Target, an addiction module antidote protein of the HigA family from Yersiniaceae (possibly one domain of it): MSVQHPGEVIQAAVEASGLTLRQVGEKVGISHATLSRLINKKAQLTAEAAVKLGGFCNETPLALLSIQNRYDLAQIMGDDAQI

Starting antibody Fv: VH: QVQLQESGPGLVKPSETLSLTCTVSGGSSSINGQRWGWIRQPPGKGLEWIGSIFGKRFTDYNPSLKSRVTISVDTSKNQFSLKMNSMTAADTAVYYCARIQRASSNVFDDNGGPYFDYWGQGTLVTVSS VL: QSALTQPPSVSGAPGQRVAISCTGSSADIEDYTAIHWYQQLPRTAPKLLIYGNNKRPSGVPDRFSGSQSGTSASLVITGLQPEDEADYFCQSLDFKLDLWVFGTGTKVTVL

This is the structural model for those sequences.
Amino acid sequence: MSVQHPGEVIQAAVEASGLTLRQVGEKVGISHATLSRLINKKAQLTAEAAVKLGGFCNETPLALLSIQNRYDLAQIMGDDAQI
Amino acid sequence: QVQLQESGPGLVKPSETLSLTCTVSGGSSSINGQRWGWIRQPPGKGLEWIGSIFGKRFTDYNPSLKSRVTISVDTSKNQFSLKMNSMTAADTAVYYCARIQRASSNVFDDNGGPYFDYWGQGTLVTVSS
Amino acid sequence: QSALTQPPSVSGAPGQRVAISCTGSSADIEDYTAIHWYQQLPRTAPKLLIYGNNKRPSGVPDRFSGSQSGTSASLVITGLQPEDEADYFCQSLDFKLDLWVFGTGTKVTVL
């Protein structure tokens, strides 16, 4: 499956930043536990989280939410969706 | 191969502001996609971390310097900069810029703490009347 | 205050083994990340020598090795060569203080 989860974008930014998840959480205002769940694809990206993470990920909040929306649609529609 | 080069004045008067720029070349990554830092070394002494930046606004500063330090990025010039206010003779040092990397690709590995993989050549800043 | 303590100097003849210690001031080992090492040749910038306690970047000879136990780390140089005469610094991050910490530095002299 090639449909990306926003957790993959977040993980790449954390890796590139050289910060720990705790440090990232403090800087963006999201708990370490929430970041862990997003990276592990165990939580949905909310609009509030997208606003907090956008700058850190070098993405607009809307771009991050679009990734979440495409992921959600692919899970419901099955893998043949042209998303 | 990433290369870093410091530029700025070698002499600053007491109470004035130091302004240094680090030009980044030889990489494939946007400067926003990496973490960058400033370190200084007084002559004949050890190294002191000044601060770092990731992206345009995710900064960290050494608490002892935080009140007078600003680090910023200019993506159009592929540069990041250090501004340090209220310079004194104690601030005379070689100033280095460096790239910051993570020791482990596993973001859950707390032992993957940060280090400086590429350094600029350094620029001596003397604070003297 | 968080600090990494190193001996001020060590020396050895060519071909010998020298070791440089790097010891944290905190008793809580969870206060520090992995230890990294830098070599600073006279009048030059520091250069990464060892990262992640024991990993060598490309281009660093295998006579340089690192290890870590508790709040203490060691850099070992085997087969000491004249070009190894330099200052060596360890570095870590203190989690409790969010503070980048450099070691006090060790001058290696080749006799």
């Amino acid at each position: 499956m090639s449909v990306q989860h926003p957790g993959e974008v977040i993980q790449a930014a954390v890796e590139a930043s050289g910060l720990t998840l705790r440090q990232v959480g403090e800087k963006v205002g999201i708990s370490h536990a929430t970041l862990s769940r997003l990276i592990n694809k165990k939580a949905q990206l909310t609009a509030e989280a997208a606003v907090k993470l956008g700058g850190f990920c070098n993405e607009t909040p809307l771009a991050l939410l679009s990734i979440q929306n495409r992921y959600d649609l692919a899970q419901i529609m099955g893998d043949d969706a042209q998303i | 191969q990433v290369q870093l080069q410091e530029s700025g004045p070698g002499l600053v008067k007491p109470s004035e502001t130091l302004s240094l720029t680090c030009t980044v070349s030889g990489g494939s990554s946007s400067i926003n996609g990496q973490r960058w830092g400033w370190i200084r070394q007084p002559p004949g002494k050890g190294l002191e971390w000044i601060g770092s930046i990731f992206g345009k606004r995710f900064t960290d500063y050494n608490p002892s310097l935080k009140s007078r330090v600003t680090i910023s990025v200019d993506t159009s010039k592929n540069q990041f900069s250090l501004k340090m206010n209220s310079m004194t003779a104690a601030d005379t040092a070689v100033y280095y810029c460096a790239r910051i990397q993570r020791a482990s690709s596993n973001v859950f590995d707390d032992n993957g703490g940060p280090y400086f993989d590429y350094w600029g050549q350094g620029t001596l800043v003397t604070v003297s009347s | 205050q968080s600090a990494l303590t190193q001996p001020p100097s060590v020396s050895g003849a060519p071909g010998q083994r020298v070791a440089i210690s790097c010891t944290g001031s905190s008793a809580d080992i969870e206060d520090y990340t992995a230890i990294h090492w830098y070599q600073q040749l006279p009048r030059t910038a520091p250069k990464l020598l060892i990262y992640g306690n024991n990993k060598r970047p490309s281009g660093v000879p295998d006579r340089f090795s690192g290890s870590q136990s508790g709040t203490s780390a060691s850099l070992v140089i085997t087969g000491l060569q004249p070009e190894d005469e330099a200052d060596y610094f360890c570095q870590s991050l203190d989690f409790k203080l969010d503070l980048w910490v450099f070691g006090t530095g060790t001058k290696v002299t080749v006799l």

The site is mostly helical, with a loop at target G18, L19 and T20. Heavy R35 and R102 meet this loop, heavy F54 and F58 lie against target F56, and heavy V107 and F108 share target I39. Heavy D60 pairs with target K27, and light D98 with target R22. Numbering is sequential along each chain and follows no antibody scheme. All structures and binding changes here are computed, not measured.

## Design 1

Heavy G33->N + heavy G112->Q + light F95->T has far higher predicted affinity than the start and becomes the incumbent. Light F95 packed against target T20 and made a backbone hydrogen bond to target R22, which the threonine only grazes. Heavy N33 brushes target A16 and, newly, N58; heavy 112 makes no steady contact before or after. Elsewhere, heavy F58, R102 and D110 gain packing on target K27, E15 and T20, respectively. Replacing flexible glycines may settle the loops, but no mutation is isolated.

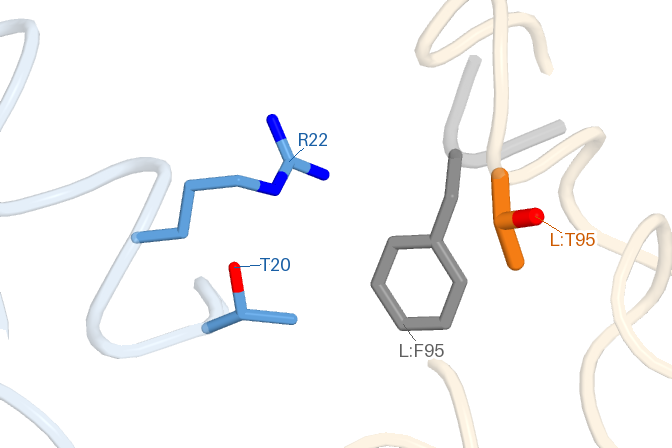
Light F95->T beside target T20 and R22, with the old side chain gray, the new one orange and the target blue. Each close-up shows one of several predicted models, with close polar atoms joined by dashes; the text goes by what most predictions agree on, which may be fewer bonds.

## Design 2

For heavy R102->N + heavy V107->Y, the result is a large predicted loss in binding relative to the incumbent. The arginine lay along target E15 and G18 and bonded to the target L19 backbone, while the valine nestled among target Q11, V14, E15 and I39. No reliable pose emerges. Asparagine may be too short, or tyrosine too bulky.

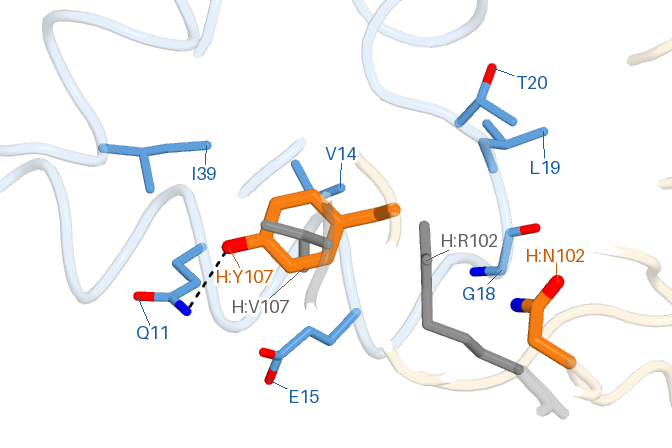
Heavy R102->N + heavy V107->Y near target V14, E15, G18, L19 and I39.

## Design 3

With heavy N32->S + heavy F58->K + heavy V107->R + heavy P114->N, the binder is predicted to hold the target far less firmly. Heavy N32 and P114 had only glancing contacts, but heavy F58 covered target K27, V28, G55 and F56, and heavy V107 met target V14 and I39. The variant cannot be placed confidently, plausibly because positive charges replace both hydrophobic side chains.

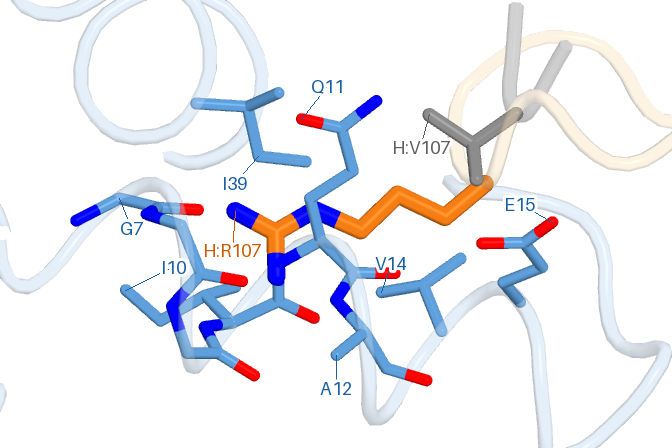
Heavy V107->R laid onto the earlier pose, near target Q11, V14, E15 and I39.

## Design 4

Heavy N32->I + heavy P114->A is a better predicted binder than the incumbent and replaces it. Two faint contacts become packing: heavy I32 on target N58, and heavy A114 on target G18. Heavy D110 gains a hydrogen bond to the target L21 backbone, while heavy F58 leaves target V28. Isoleucine offers more nonpolar surface, and removing proline may let CDR-H3 sit closer.

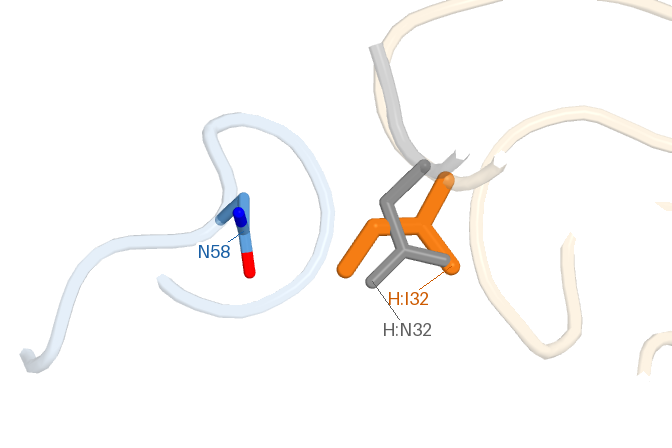
Heavy N32->I beside target N58.

## Design 5

Status of heavy I32->P + heavy N33->A + heavy D110->G: predicted affinity greatly diminished versus the incumbent. The aspartate packed against target T20 and L21 and bonded to the backbone of target L21 and R22. Glycine, with no carboxylate to accept those bonds, merely skims target T20. Heavy 32 and 33 also lose some or all contact with target N58, and heavy A114 stops packing on target G18, so several causes are possible.

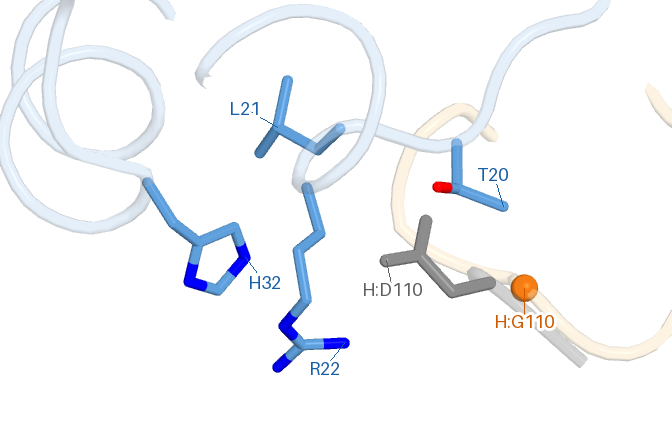
Heavy D110->G with target T20, L21, R22 and H32.

## Design 6

Heavy R35->W + heavy F58->D has far lower computed affinity than the incumbent. The arginine rested on target S17 and L19 and bonded to the target G18 backbone; the phenylalanine covered target K27, G55 and F56. The new pose is uncertain. Tryptophan may crowd the loop, and aspartate is probably costly to bury where a ring sat.

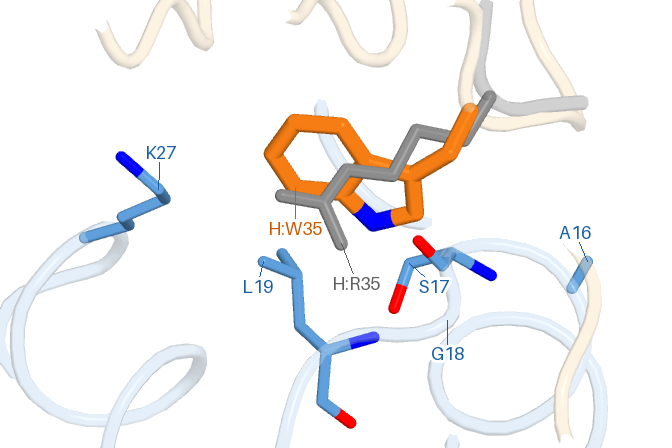
Heavy R35->W laid onto the earlier pose, near target S17, G18 and L19.

## Design 7

For heavy F108->L + heavy D117->A, modelled binding shows a gain, making this the incumbent. Leucine keeps the ring's contacts with target S36 and I39 but gives up target L21 and N40. Heavy 117 has no steady contact in either form, and heavy I32 loses its packing on target N58. These contacts do not explain the gain.

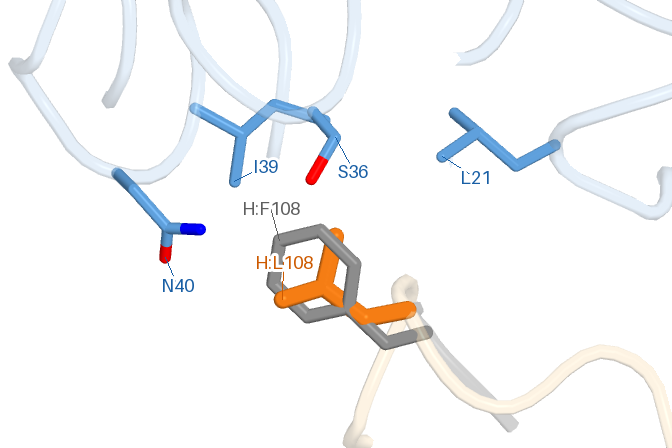
Heavy F108->L with target L21, S36, I39 and N40.

## Design 8

With heavy F54->L + heavy V107->P, the expected hold on the target is much weaker than the incumbent's. The phenylalanine spanned target A16, S17 and F56, and the valine filled the patch around target V14 and I39. Without a dependable pose, the reasons are tentative: leucine may cover less surface, and proline may distort CDR-H3.

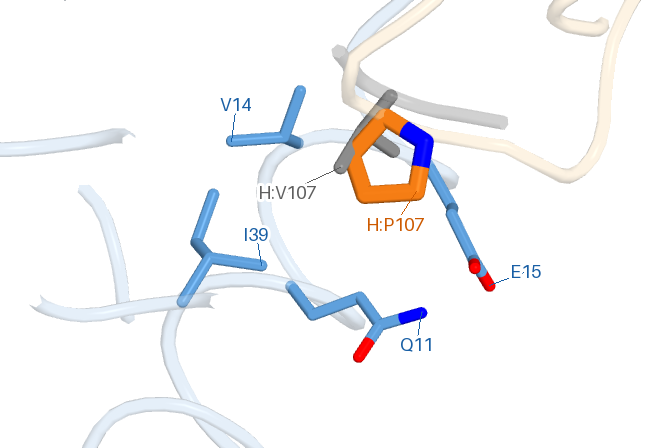
Heavy V107->P with target Q11, V14, E15 and I39.

## Design 9

Heavy Q34->K + heavy R102->G + heavy D110->F is a far worse predicted binder than the incumbent. Heavy 34 loses a faint touch on target A16. Heavy G102 only grazes target G18 and heavy F110 finds no steady contact, so the bonds to the backbone of target L19, L21 and R22 disappear. Hydrogen bonds from heavy R35 to target G18 and light D98 to target Q23 go too, suggesting that the whole polar network loosens.

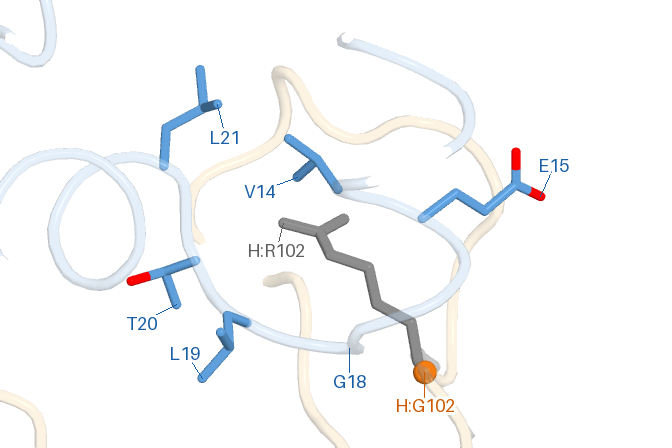
Heavy R102->G near target E15, G18 and L19.

## Design 10

Status of heavy F58->Y + heavy S105->T: predicted affinity about retained, and the incumbent stays. Tyrosine preserves the ring's packing on target K27, G55 and F56 and adds a hydrogen bond to the target F56 backbone. Threonine packs against target E15, which serine only brushed. The cost of shedding water from the tyrosine hydroxyl may offset these additions.

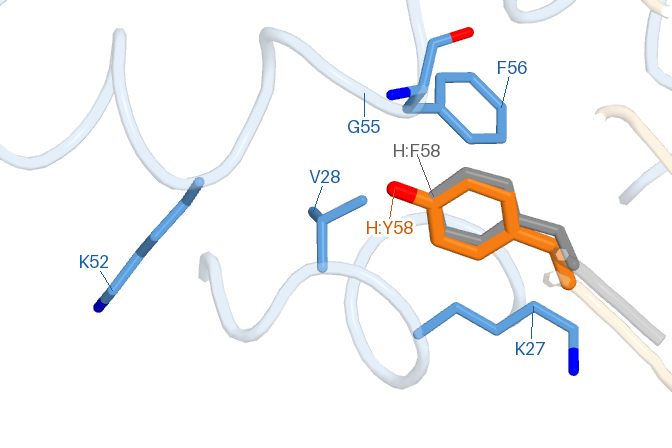
Heavy F58->Y near target K27, G55 and F56.

## Design 11

Heavy F54->L + heavy S105->Y has far lower modelled affinity than the incumbent. No trustworthy pose is found. Leucine again replaces the ring on target A16, S17 and F56, which casts suspicion on it. However, tyrosine may not fit where serine skimmed target Q11 and E15.

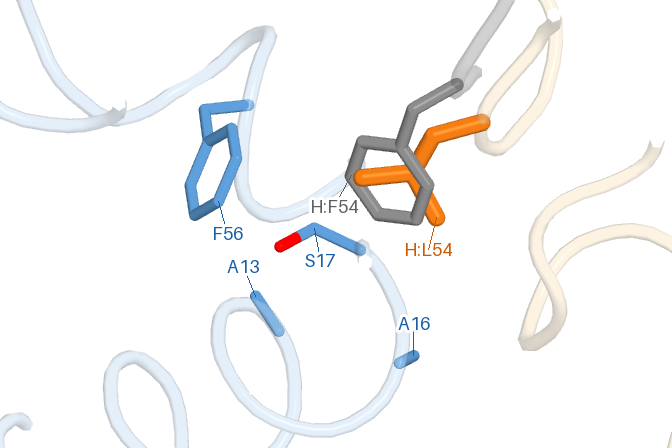
Heavy F54->L with target A13, A16, S17 and F56.

## Design 12

For heavy F58->L + heavy D110->Y, computed binding shows a large loss relative to the incumbent. The variant lacks both the ring against target G55 and F56 and the carboxylate bonded to target L21 and R22. Either could matter, and the pose is too uncertain to read new contacts.

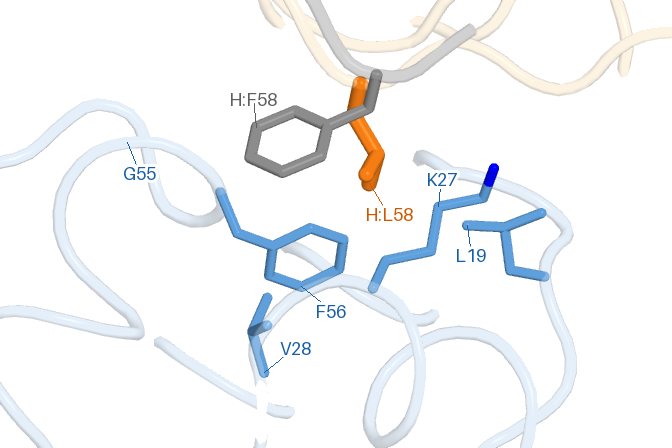
Heavy F58->L near target K27, V28, G55 and F56.

## Design 13

With heavy K56->R + heavy R57->E + light E30->K + light W100->E, the binder is predicted to hold the target more firmly and becomes the incumbent. Heavy 56 picks up a faint contact with target N58, and heavy 57 loses one with target G55. Neither light position contacts the target steadily, before or after. The contacts leave the gain unexplained, though redistributed charge may contribute.

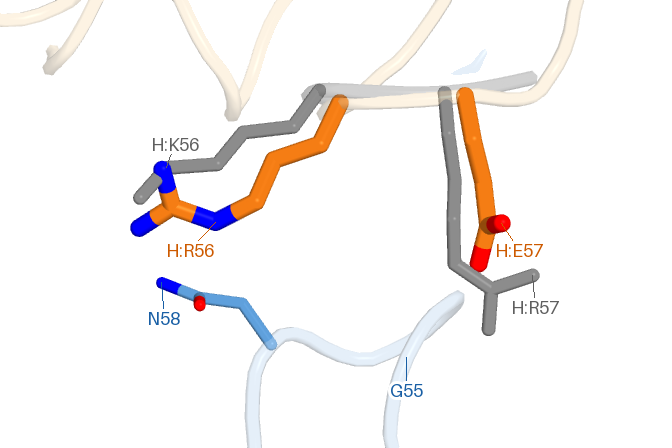
Heavy K56->R + heavy R57->E beside target G55 and N58.

## Design 14

Heavy I32->V + heavy D60->E is about as good a predicted binder as the incumbent, which stays. Valine grazes target N58 as isoleucine did. Glutamate keeps the salt bridge to target K27 and adds packing there, suggesting that either acid can reach the flexible lysine.

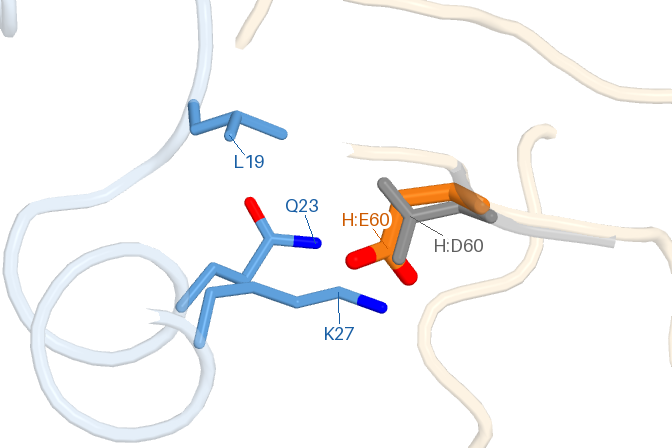
Heavy D60->E with target L19, Q23 and K27.

## Design 15

Status of heavy R35->Y + heavy R102->Q + heavy D110->W: predicted affinity sharply diminished versus the incumbent. Tyrosine packs along target S17 to L19 and glutamine on target G18, while tryptophan makes no steady contact. All three positions lose their hydrogen bonds to the target backbone, and heavy V107 slips from target Q11 and I39. Packing alone appears not to replace those bonds.

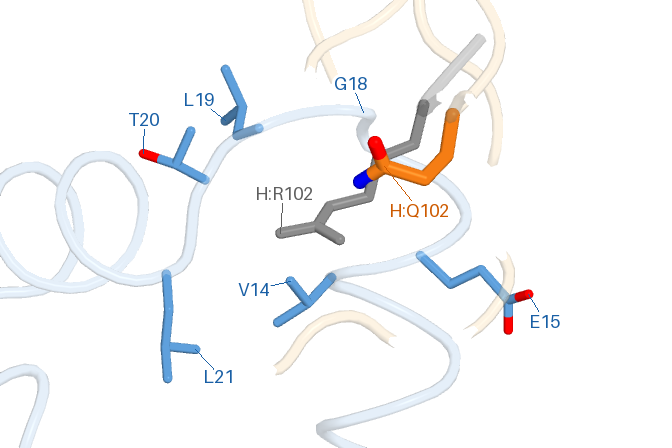
Heavy R102->Q near target E15, G18 and L19.

## Final design

The best overall is design 13, which carries the mutations of designs 1, 4, 7 and 13: VH: QVQLQESGPGLVKPSETLSLTCTVSGGSSSIINQRWGWIRQPPGKGLEWIGSIFGREFTDYNPSLKSRVTISVDTSKNQFSLKMNSMTAADTAVYYCARIQRASSNVLDDNQGAYFAYWGQGTLVTVSS VL: QSALTQPPSVSGAPGQRVAISCTGSSADIKDYTAIHWYQQLPRTAPKLLIYGNNKRPSGVPDRFSGSQSGTSASLVITGLQPEDEADYFCQSLDTKLDLEVFGTGTKVTVL

It is predicted to bind far better than the start, with a confidently modelled interface.

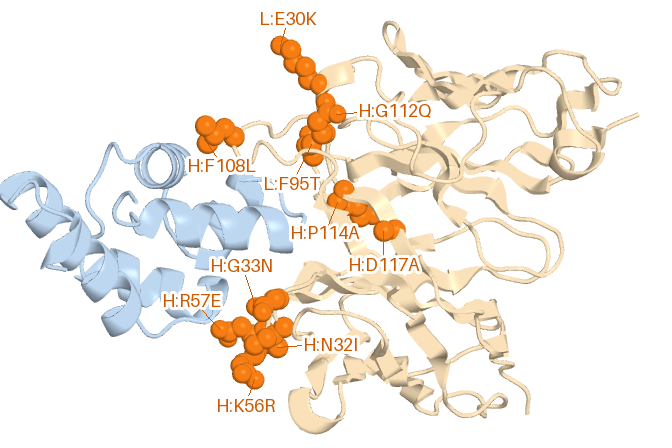
The final complex, with the target pale blue, the binder pale orange and side chains that differ from the start as orange spheres.

## What the target wants

The predictions favor side chains that hydrogen-bond to the target backbone from G18 to R22: long arginine donors at heavy 35 and 102, and an aspartate acceptor at heavy 110.

Around this polar center, they favor aromatic rings against target F56, with phenylalanine at heavy 54 and phenylalanine or tyrosine at heavy 58. Near target I39, they favor a compact valine at heavy 107 and a hydrophobic residue at heavy 108, where leucine suffices. Either acid at heavy 60 pairs with target K27. Light D98 pairs with target R22, though it is never varied.

The predicted gains come from combinations that mostly alter the rim of the interface. The changes to avoid, each seen only alongside other mutations, are removing the backbone-bonding side chains, replacing the heavy 54 or 58 ring with leucine, putting a charge at heavy 58, and placing bulk, positive charge or proline at heavy 107.